# Substitutions in a minibinder against arsenate reductase

The target is arsenate reductase from Bacillota.

Target sequence: MLKVYCYKKCSTCKKAIKWLDNHSIDYKYYEITEERPQEDLFKLWLQDTEKKATYFFNTSGNLYRTMNLKDKLKELSIEEKAKLLADNGMLIKRPLVIKDDGSVLCGFKEEKYKEFL

Starting binder sequence: SAEHYAEIAAVVLRMQRKTRQPYRLVRRLFRALGFSRADRRAIRRAVREFIRENPELAGRGEADLDQ

Backbone model:
Amino acid sequence: MLKVYCYKKCSTCKKAIKWLDNHSIDYKYYEITEERPQEDLFKLWLQDTEKKATYFFNTSGNLYRTMNLKDKLKELSIEEKAKLLADNGMLIKRPLVIKDDGSVLCGFKEEKYKEFL
Amino acid sequence: SAEHYAEIAAVVLRMQRKTRQPYRLVRRLFRALGFSRADRRAIRRAVREFIRENPELAGRGEADLDQ
């Protein structure tokens, strides 16, 4: 069963949820400001060489900008990046989707979501 | 919690399937990321359980998290 982390006011999240519902895909919804994946999961995902660290960050978000992460992120350790993401839901690129096979997906792309079928 | 470690186990196995030397990768990864001995034992247990429940997802060799 998919785990979906979203912000309820996010238009991209609303599109993703509508798509999952229209395709009768089972998922558990989490409000990202209240619940997040644990720091250990972010540590593991950040070590995965197929994705850059910015893949997980809401780089267009206000919190990313006010924390000056565009300039600072490359100087942070994996542990520091994971802690930022786990502690700050508004820093996470949403939707964040976790599949039972350990794969993770950030953002909404229908072609990627078809893999959940 | 048990659910937390099951999620970690799934990620670990996925990473192991990507590499030709999954034992060394996982051992170095856990030490570099600062997982405690208790965490590593719990993750190793969760990996074994995940493989038992999902034999089609078993990768090359089981991660040794005790080292």
């Amino acid at each position: 069963m998919l785990k979906v982390y979203c912000y309820k006011k996010c238009s991209t999240c609303k599109k993703a949820i509508k798509w999952l519902d229209n395709h009768s895909i089972d998922y558990k919804y989490y409000e990202i400001t209240e619940e997040r994946p644990q720091e250990d999961l972010f540590k593991l995902w950040l070590q995965d060489t197929e994705k850059k660290a910015t893949y997980f960050f809401n780089t267009s978000g206000n919190l990313y900008r006010t924390m000056n992460l565009k300039d600072k992120l490359k100087e942070l350790s994996i542990e520091e990046k994971a802690k930022l993401l786990a502690d700050n839901g508004m820093l996470i690129k949403r939707p964040l989707v976790i599949k039972d096979d350990g794969s993770v997906l950030c953002g909404f792309k229908e072609e990627k979501y078809k893999e959940f079928l | 919690s048990a659910e937390h470690y099951a999620e970690i186990a799934a990620v670990v196995l996925r990473m192991q399937r990507k590499t030709r030397q999954p034992y060394r990768l996982v051992r170095r990864l856990f030490r570099a990321l600062g997982f405690s001995r208790a965490d590593r034992r719990a993750i190793r247990r969760a990996v074994r359980e995940f493989i038992r429940e999902n034999p089609e997802l078993a990768g090359r060799g089981e991660a040794d998290l005790d080292q």

Every structure and effect described here is predicted, and none comes from a measurement.

1. What happens with I to Y at position 8, where the binder's first helix rests against the target's L44? Computed binding goes down sharply, and the starting design is kept. The variant cannot be placed reliably on the target, so its contacts are unknown. A plausible reason is that a large ring with a polar tip does not fit where the compact, nonpolar isoleucine meets a leucine.

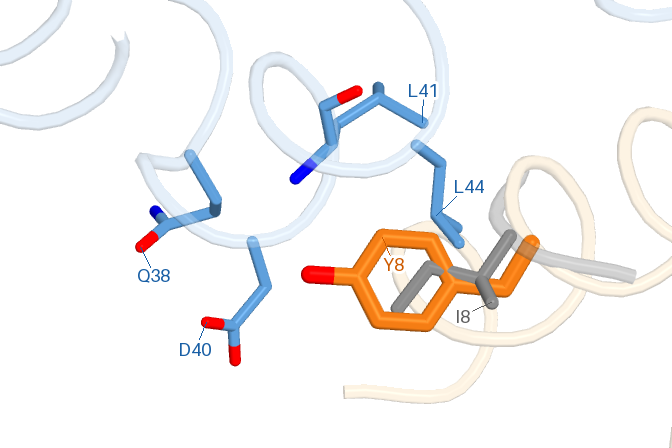
I to Y at position 8, with the old side chain in gray, the new one in orange, and target residues Q38, D40, L41 and L44 in blue. Dashes in these pictures mark polar contacts in a single prediction; the discussion ignores those that don't recur across predictions.

2. Farther along that helix, K18 forms salt bridges with the target's D48 and E50, so what does K to Y at position 18 do? It brings a large predicted loss and is dropped. No dependable model of the complex emerges. Tyrosine has no positive charge to offer these acidic side chains, which probably accounts for some of the damage.

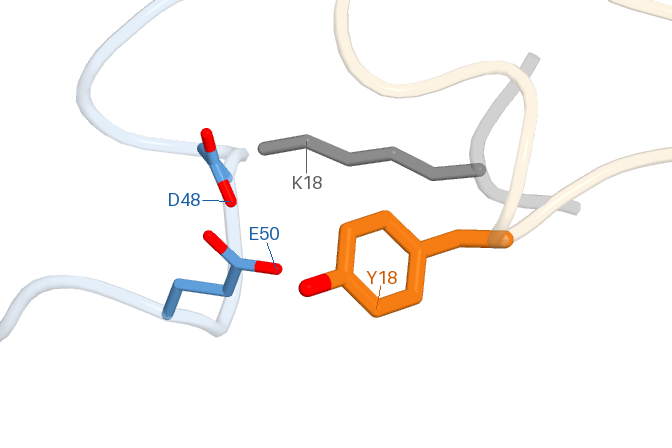
K to Y at position 18, shown with target residues D48 and E50.

3. How about E to Y at position 7, where the first helix makes a salt bridge with the target's K3 and touches its L41? This variant is predicted to bind far more weakly, and E7 stays. Its position on the target is uncertain. A ring could in principle lie against leucine, but giving up the charge pair with K3 and adding bulk likely cost more.

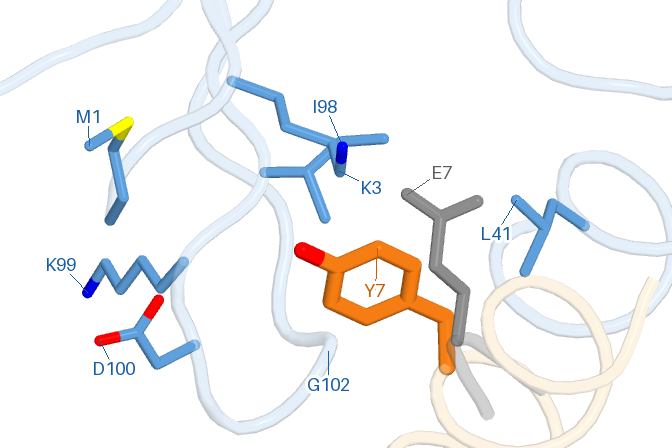
E to Y at position 7, among target residues including K3, L41, I98 and G102.

4. The binder's M15, also in the first helix, lies against the target's Q47; what follows from M to R at position 15? The substitution is predicted to be strongly deleterious and is set aside. With the target's D48 and E50 nearby, arginine might seem a natural partner, yet no convincing bound arrangement appears. Perhaps this site suits a flexible nonpolar chain better than a bulky charged group that must shed water to fit.

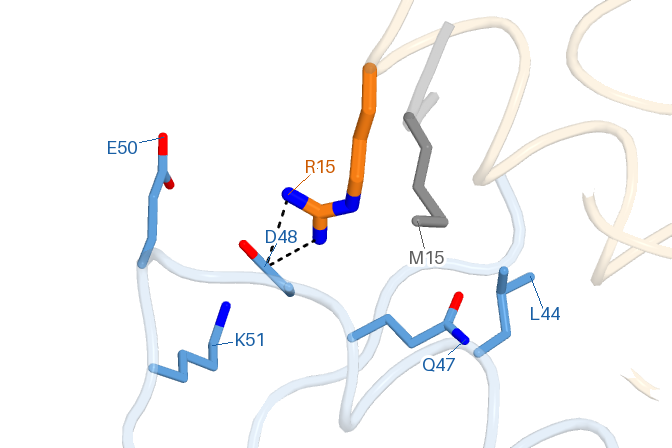
M to R at position 15, with target residues L44, Q47, D48, E50 and K51.

5. What if K to H at position 18 comes with L to Y at position 33, changing both the partner of the target's D48 and E50 and a loop residue that touches its K43? Predicted binding is much weaker, so neither is kept. The new contacts cannot be trusted, and the blame cannot be divided. Histidine is shorter than lysine and mostly uncharged, while tyrosine may crowd the loop.

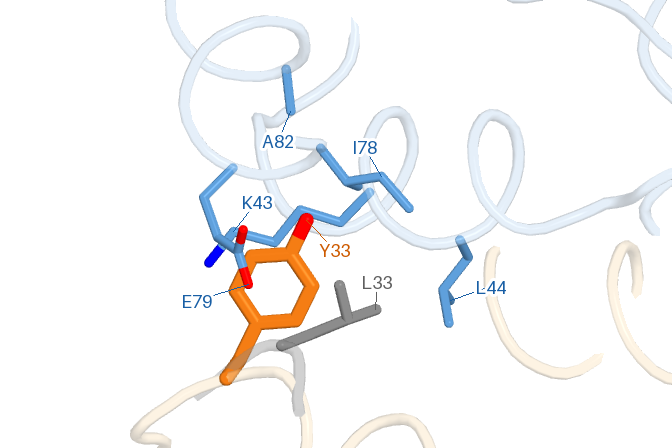
L to Y at position 33, with target residues K43, L44, I78, E79 and A82.

6. In the first helix, A10 only grazes the target's D100, D101 and G102, while K18 pairs with its D48 and E50; how does A to S at position 10 fare alongside K to N at position 18? The result is a large predicted loss, and both are discarded. The binder again has no clear placement. Every variant that replaces K18 fares badly, which suggests that its charge and reach matter, although serine could also contribute here by destabilizing the helix.

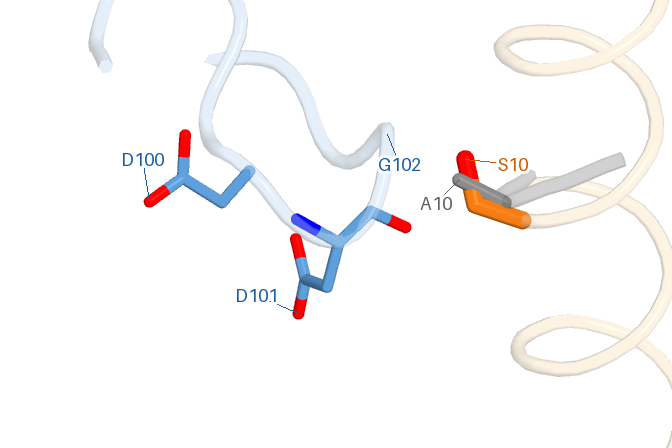
A to S at position 10, beside target residues D100, D101 and G102.

7. What comes of A to E at position 32, where the second helix brushes the target's E79, together with A to G at position 63, a fourth-helix site with no lasting target contact? Computed binding goes up, making this the best design so far. E32 forms a hydrogen bond to the target's Q47, while G63 remains out of steady contact. Elsewhere, the binder's V12 settles against the target's L44, and K18 against its E50. The longer, polar side chain reaching Q47 is an appealing explanation, but neither substitution is tested alone.

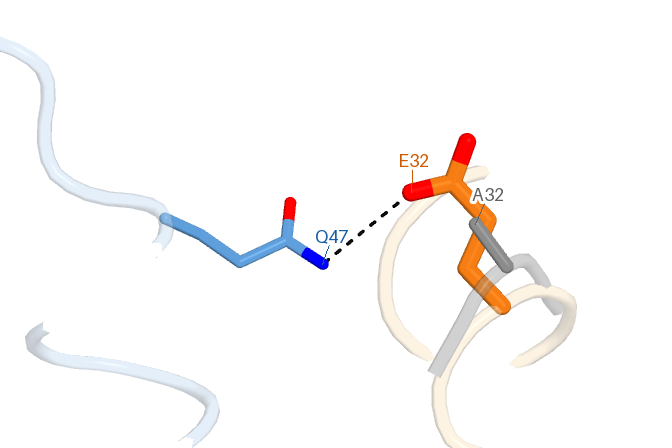
A to E at position 32, with target residue Q47.

8. Does A to V at position 42 matter, given that this third-helix alanine has no regular contact with the target? Predicted binding falls steeply, and alanine is retained. The complex is too uncertain for contacts to explain why. Valine branches close to the backbone and might disturb how the helices fit together in this version of the binder.

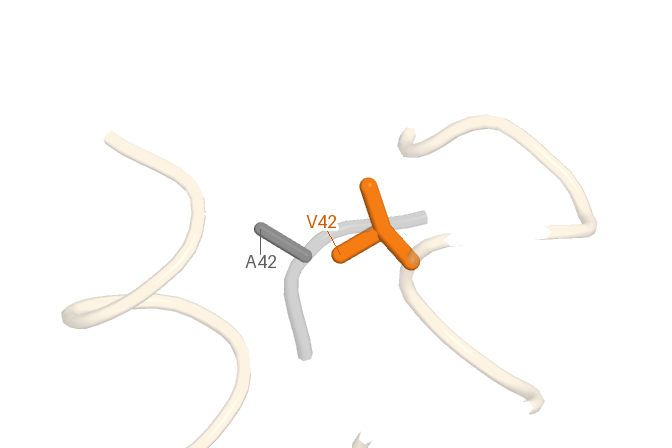
A to V at position 42, with no target residue near enough to draw.

9. The binder's loop residue G34 has no consistent target partner, so what is the effect of G to S at position 34? It is predicted to be neutral and is not adopted. S34 makes backbone hydrogen bonds with the target's K43 and E79. The binder's H4 trades a hydrogen bond with the target's D40 for one with Q38, while R14 and L33 come against the target's G102 and I78, respectively. However, V12 leaves the target's L44, and K18 loses its salt bridge to D48, so gains and losses may cancel.

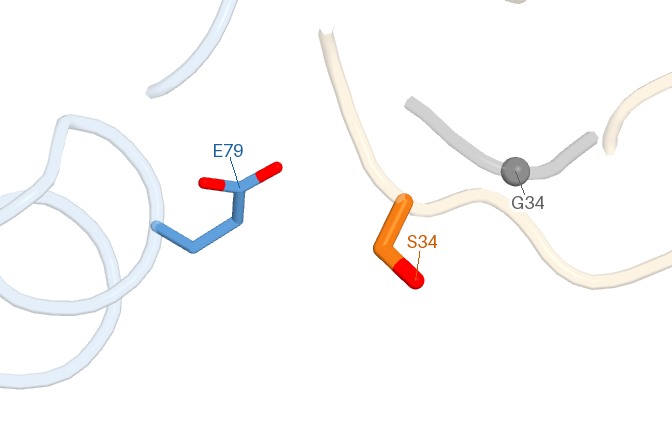
G to S at position 34, with target residue E79.

10. What about E to A at position 56, which removes a charge from a binder loop residue that does not steadily engage the target? Computed binding is essentially unchanged, and the best design so far stands. Alanine finds no partner either, so this charge appears to matter little to the interface.

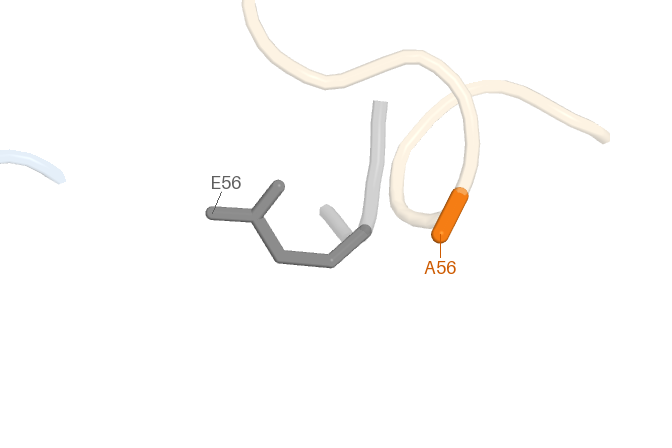
E to A at position 56, with no target residue close by.

11. In a binder loop, F35 leans on the target's D40; how does the design respond to F to I at position 35? It is predicted to bind much more weakly, and phenylalanine remains. There is no trustworthy picture of the new contacts. Both residues are hydrophobic, so the size and flat shape of the ring may be what counts, either against the target or in supporting the loop.

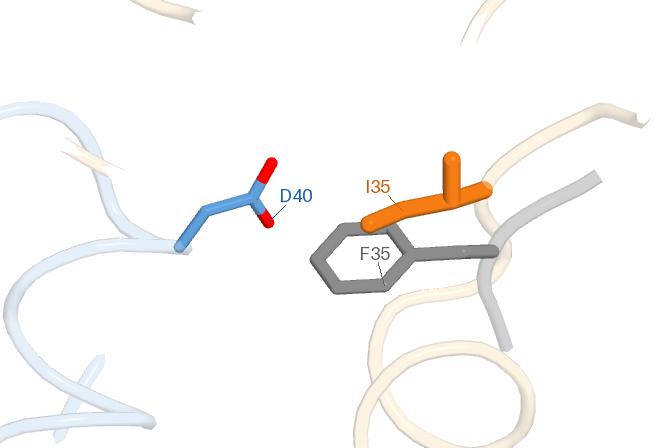
F to I at position 35, with target residue D40.

12. What does L to M at position 57 do to a binder loop that only skims the target's D101? Predicted binding stays about level, and the substitution is left behind. Methionine holds no steady contact with the target, suggesting that the leucine's glancing one contributes little.

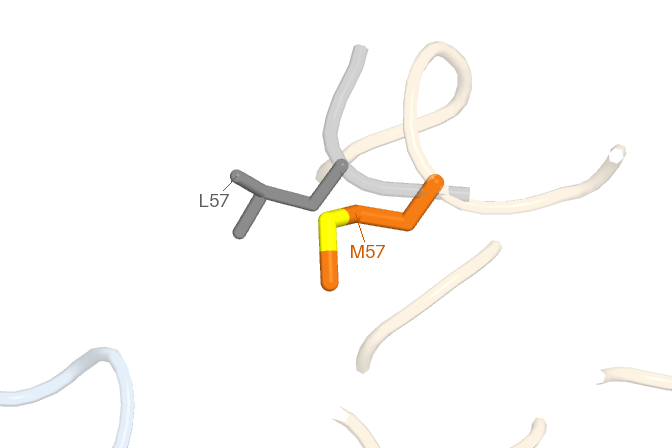
L to M at position 57, with no target residue within drawing range.

13. Back in the first helix, Y5 makes no persistent target contact; what happens with Y to D at position 5? There is a predicted gain, and the variant becomes the best design so far. D5 has no steady partner either, but the binder's I8 now meets the target's D40 and L41, and L33 meets its Q47. Hydrogen bonds from H4 to the target's D40 and from E32 to its Q47 disappear. The effect seems indirect: aspartate often stabilizes the beginning of a helix and may help this one seat differently.

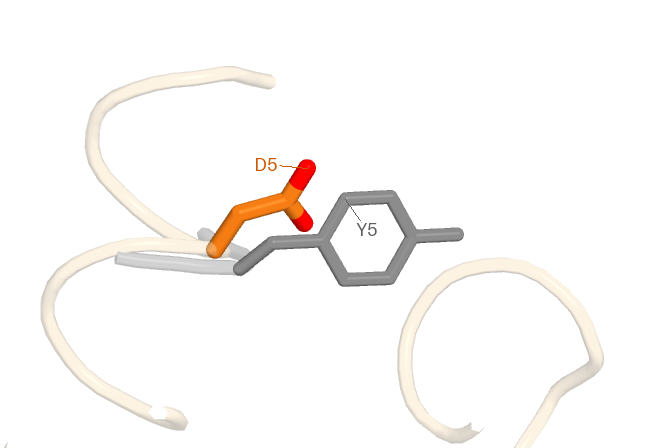
Y to D at position 5, with no target residue near enough to show.

14. The first helix's V11 nestles among the target's L44, W45 and G102, and the second helix's L29 also touches L44; what results from V to F at position 11 with L to M at position 29? Computed binding drops a long way, and the pair is rejected. No reliable complex is obtained. Phenylalanine may overfill the space that valine occupies, though a contribution from methionine cannot be excluded.

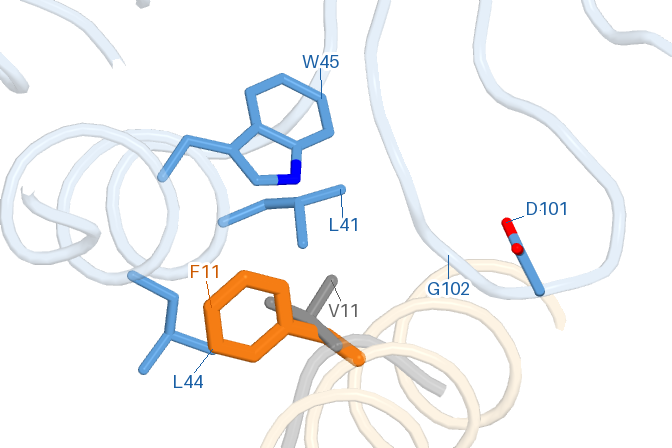
V to F at position 11, with target residues L41, L44, W45, D101 and G102.

15. Now that the binder's G34 has a backbone hydrogen bond to the target's K43, how does G to S at position 34 turn out? This time predicted binding is stronger, and serine is carried forward. S34 keeps that bond and adds a backbone hydrogen bond with the target's E79. The binder's E32 regains its bond to Q47, and S36 gains a backbone bond with the target's D40, although L33 loses contact with K43. Serine may steady the loop in a way that pays off once D5 is present, since position 5 is the only sequence difference from the earlier attempt.

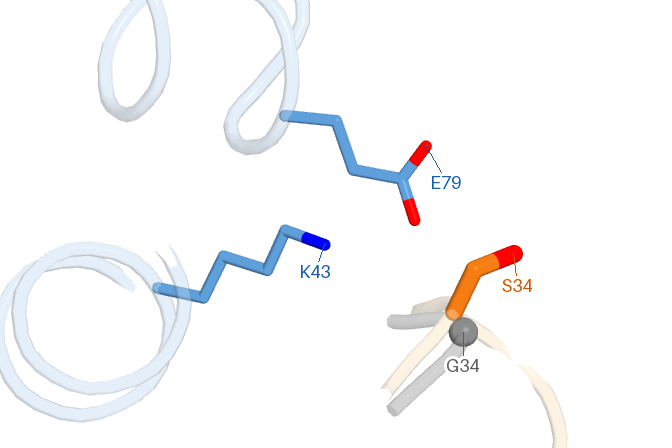
G to S at position 34, with target residues K43 and E79.

16. With D5 and S34 in the binder, what does A to V at position 42 do at a third-helix site that still lacks steady target contact? The substitution is predicted to be beneficial and is kept. V42 does not engage the target itself, but the binder's E7 now touches the target's I98, R14 forms a salt bridge with its D48, and K18 hydrogen bonds to the D48 backbone. Valine may adjust the binder's internal packing and thereby shift the first helix. Its earlier large loss suggests that this depends on D5, S34 or both.

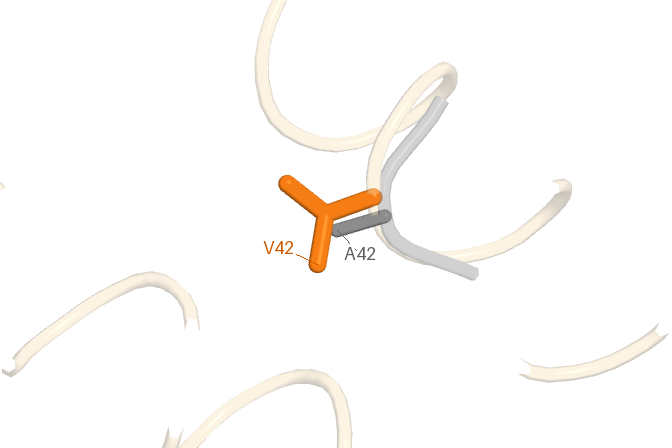
A to V at position 42, with no target residue close enough to appear.

That last variant is the best overall, with a confidently modelled interface and much stronger predicted binding than the start. It carries Y to D at position 5, A to E at position 32, G to S at position 34, A to V at position 42 and A to G at position 63.

Final binder sequence: SAEHDAEIAAVVLRMQRKTRQPYRLVRRLFRELSFSRADRRVIRRAVREFIRENPELAGRGEGDLDQ

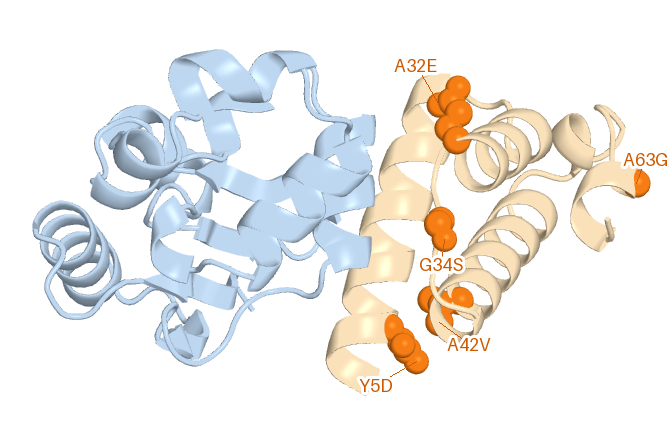
The whole final complex, with the target in pale blue, the binder in pale orange, and side chains that differ from the start as orange spheres.

So what does this target want from a binder? The predictions favor a closely fitted nonpolar center around the target's L44, supplied by the binder's I8, V11, V12, L29 and aromatic F35, with M15 alongside against the target's Q47 and D48. Around that center they favor complementary charges: an acid at binder position 7 for the target's K3, and long basic side chains at positions 14 and 18 for its D48, with R14 also reaching D101. The binder's stretch from E32 to S36 adds hydrogen bonds to the target's D40, K43, Q47 and E79, largely involving backbone, while L33 lies against the target's Q47, I78 and E79.

The predictions argue against tyrosine at binder positions 7, 8 and 18, arginine at 15 and isoleucine at 35. Other replacements of K18, and rings at 11 and 33, are suspect too, though they appear only in paired substitutions. Away from direct contact, the predictions favor aspartate at position 5, and valine at 42 only in the later design, so a substitution that is neutral or deleterious in one sequence can be worth revisiting in another.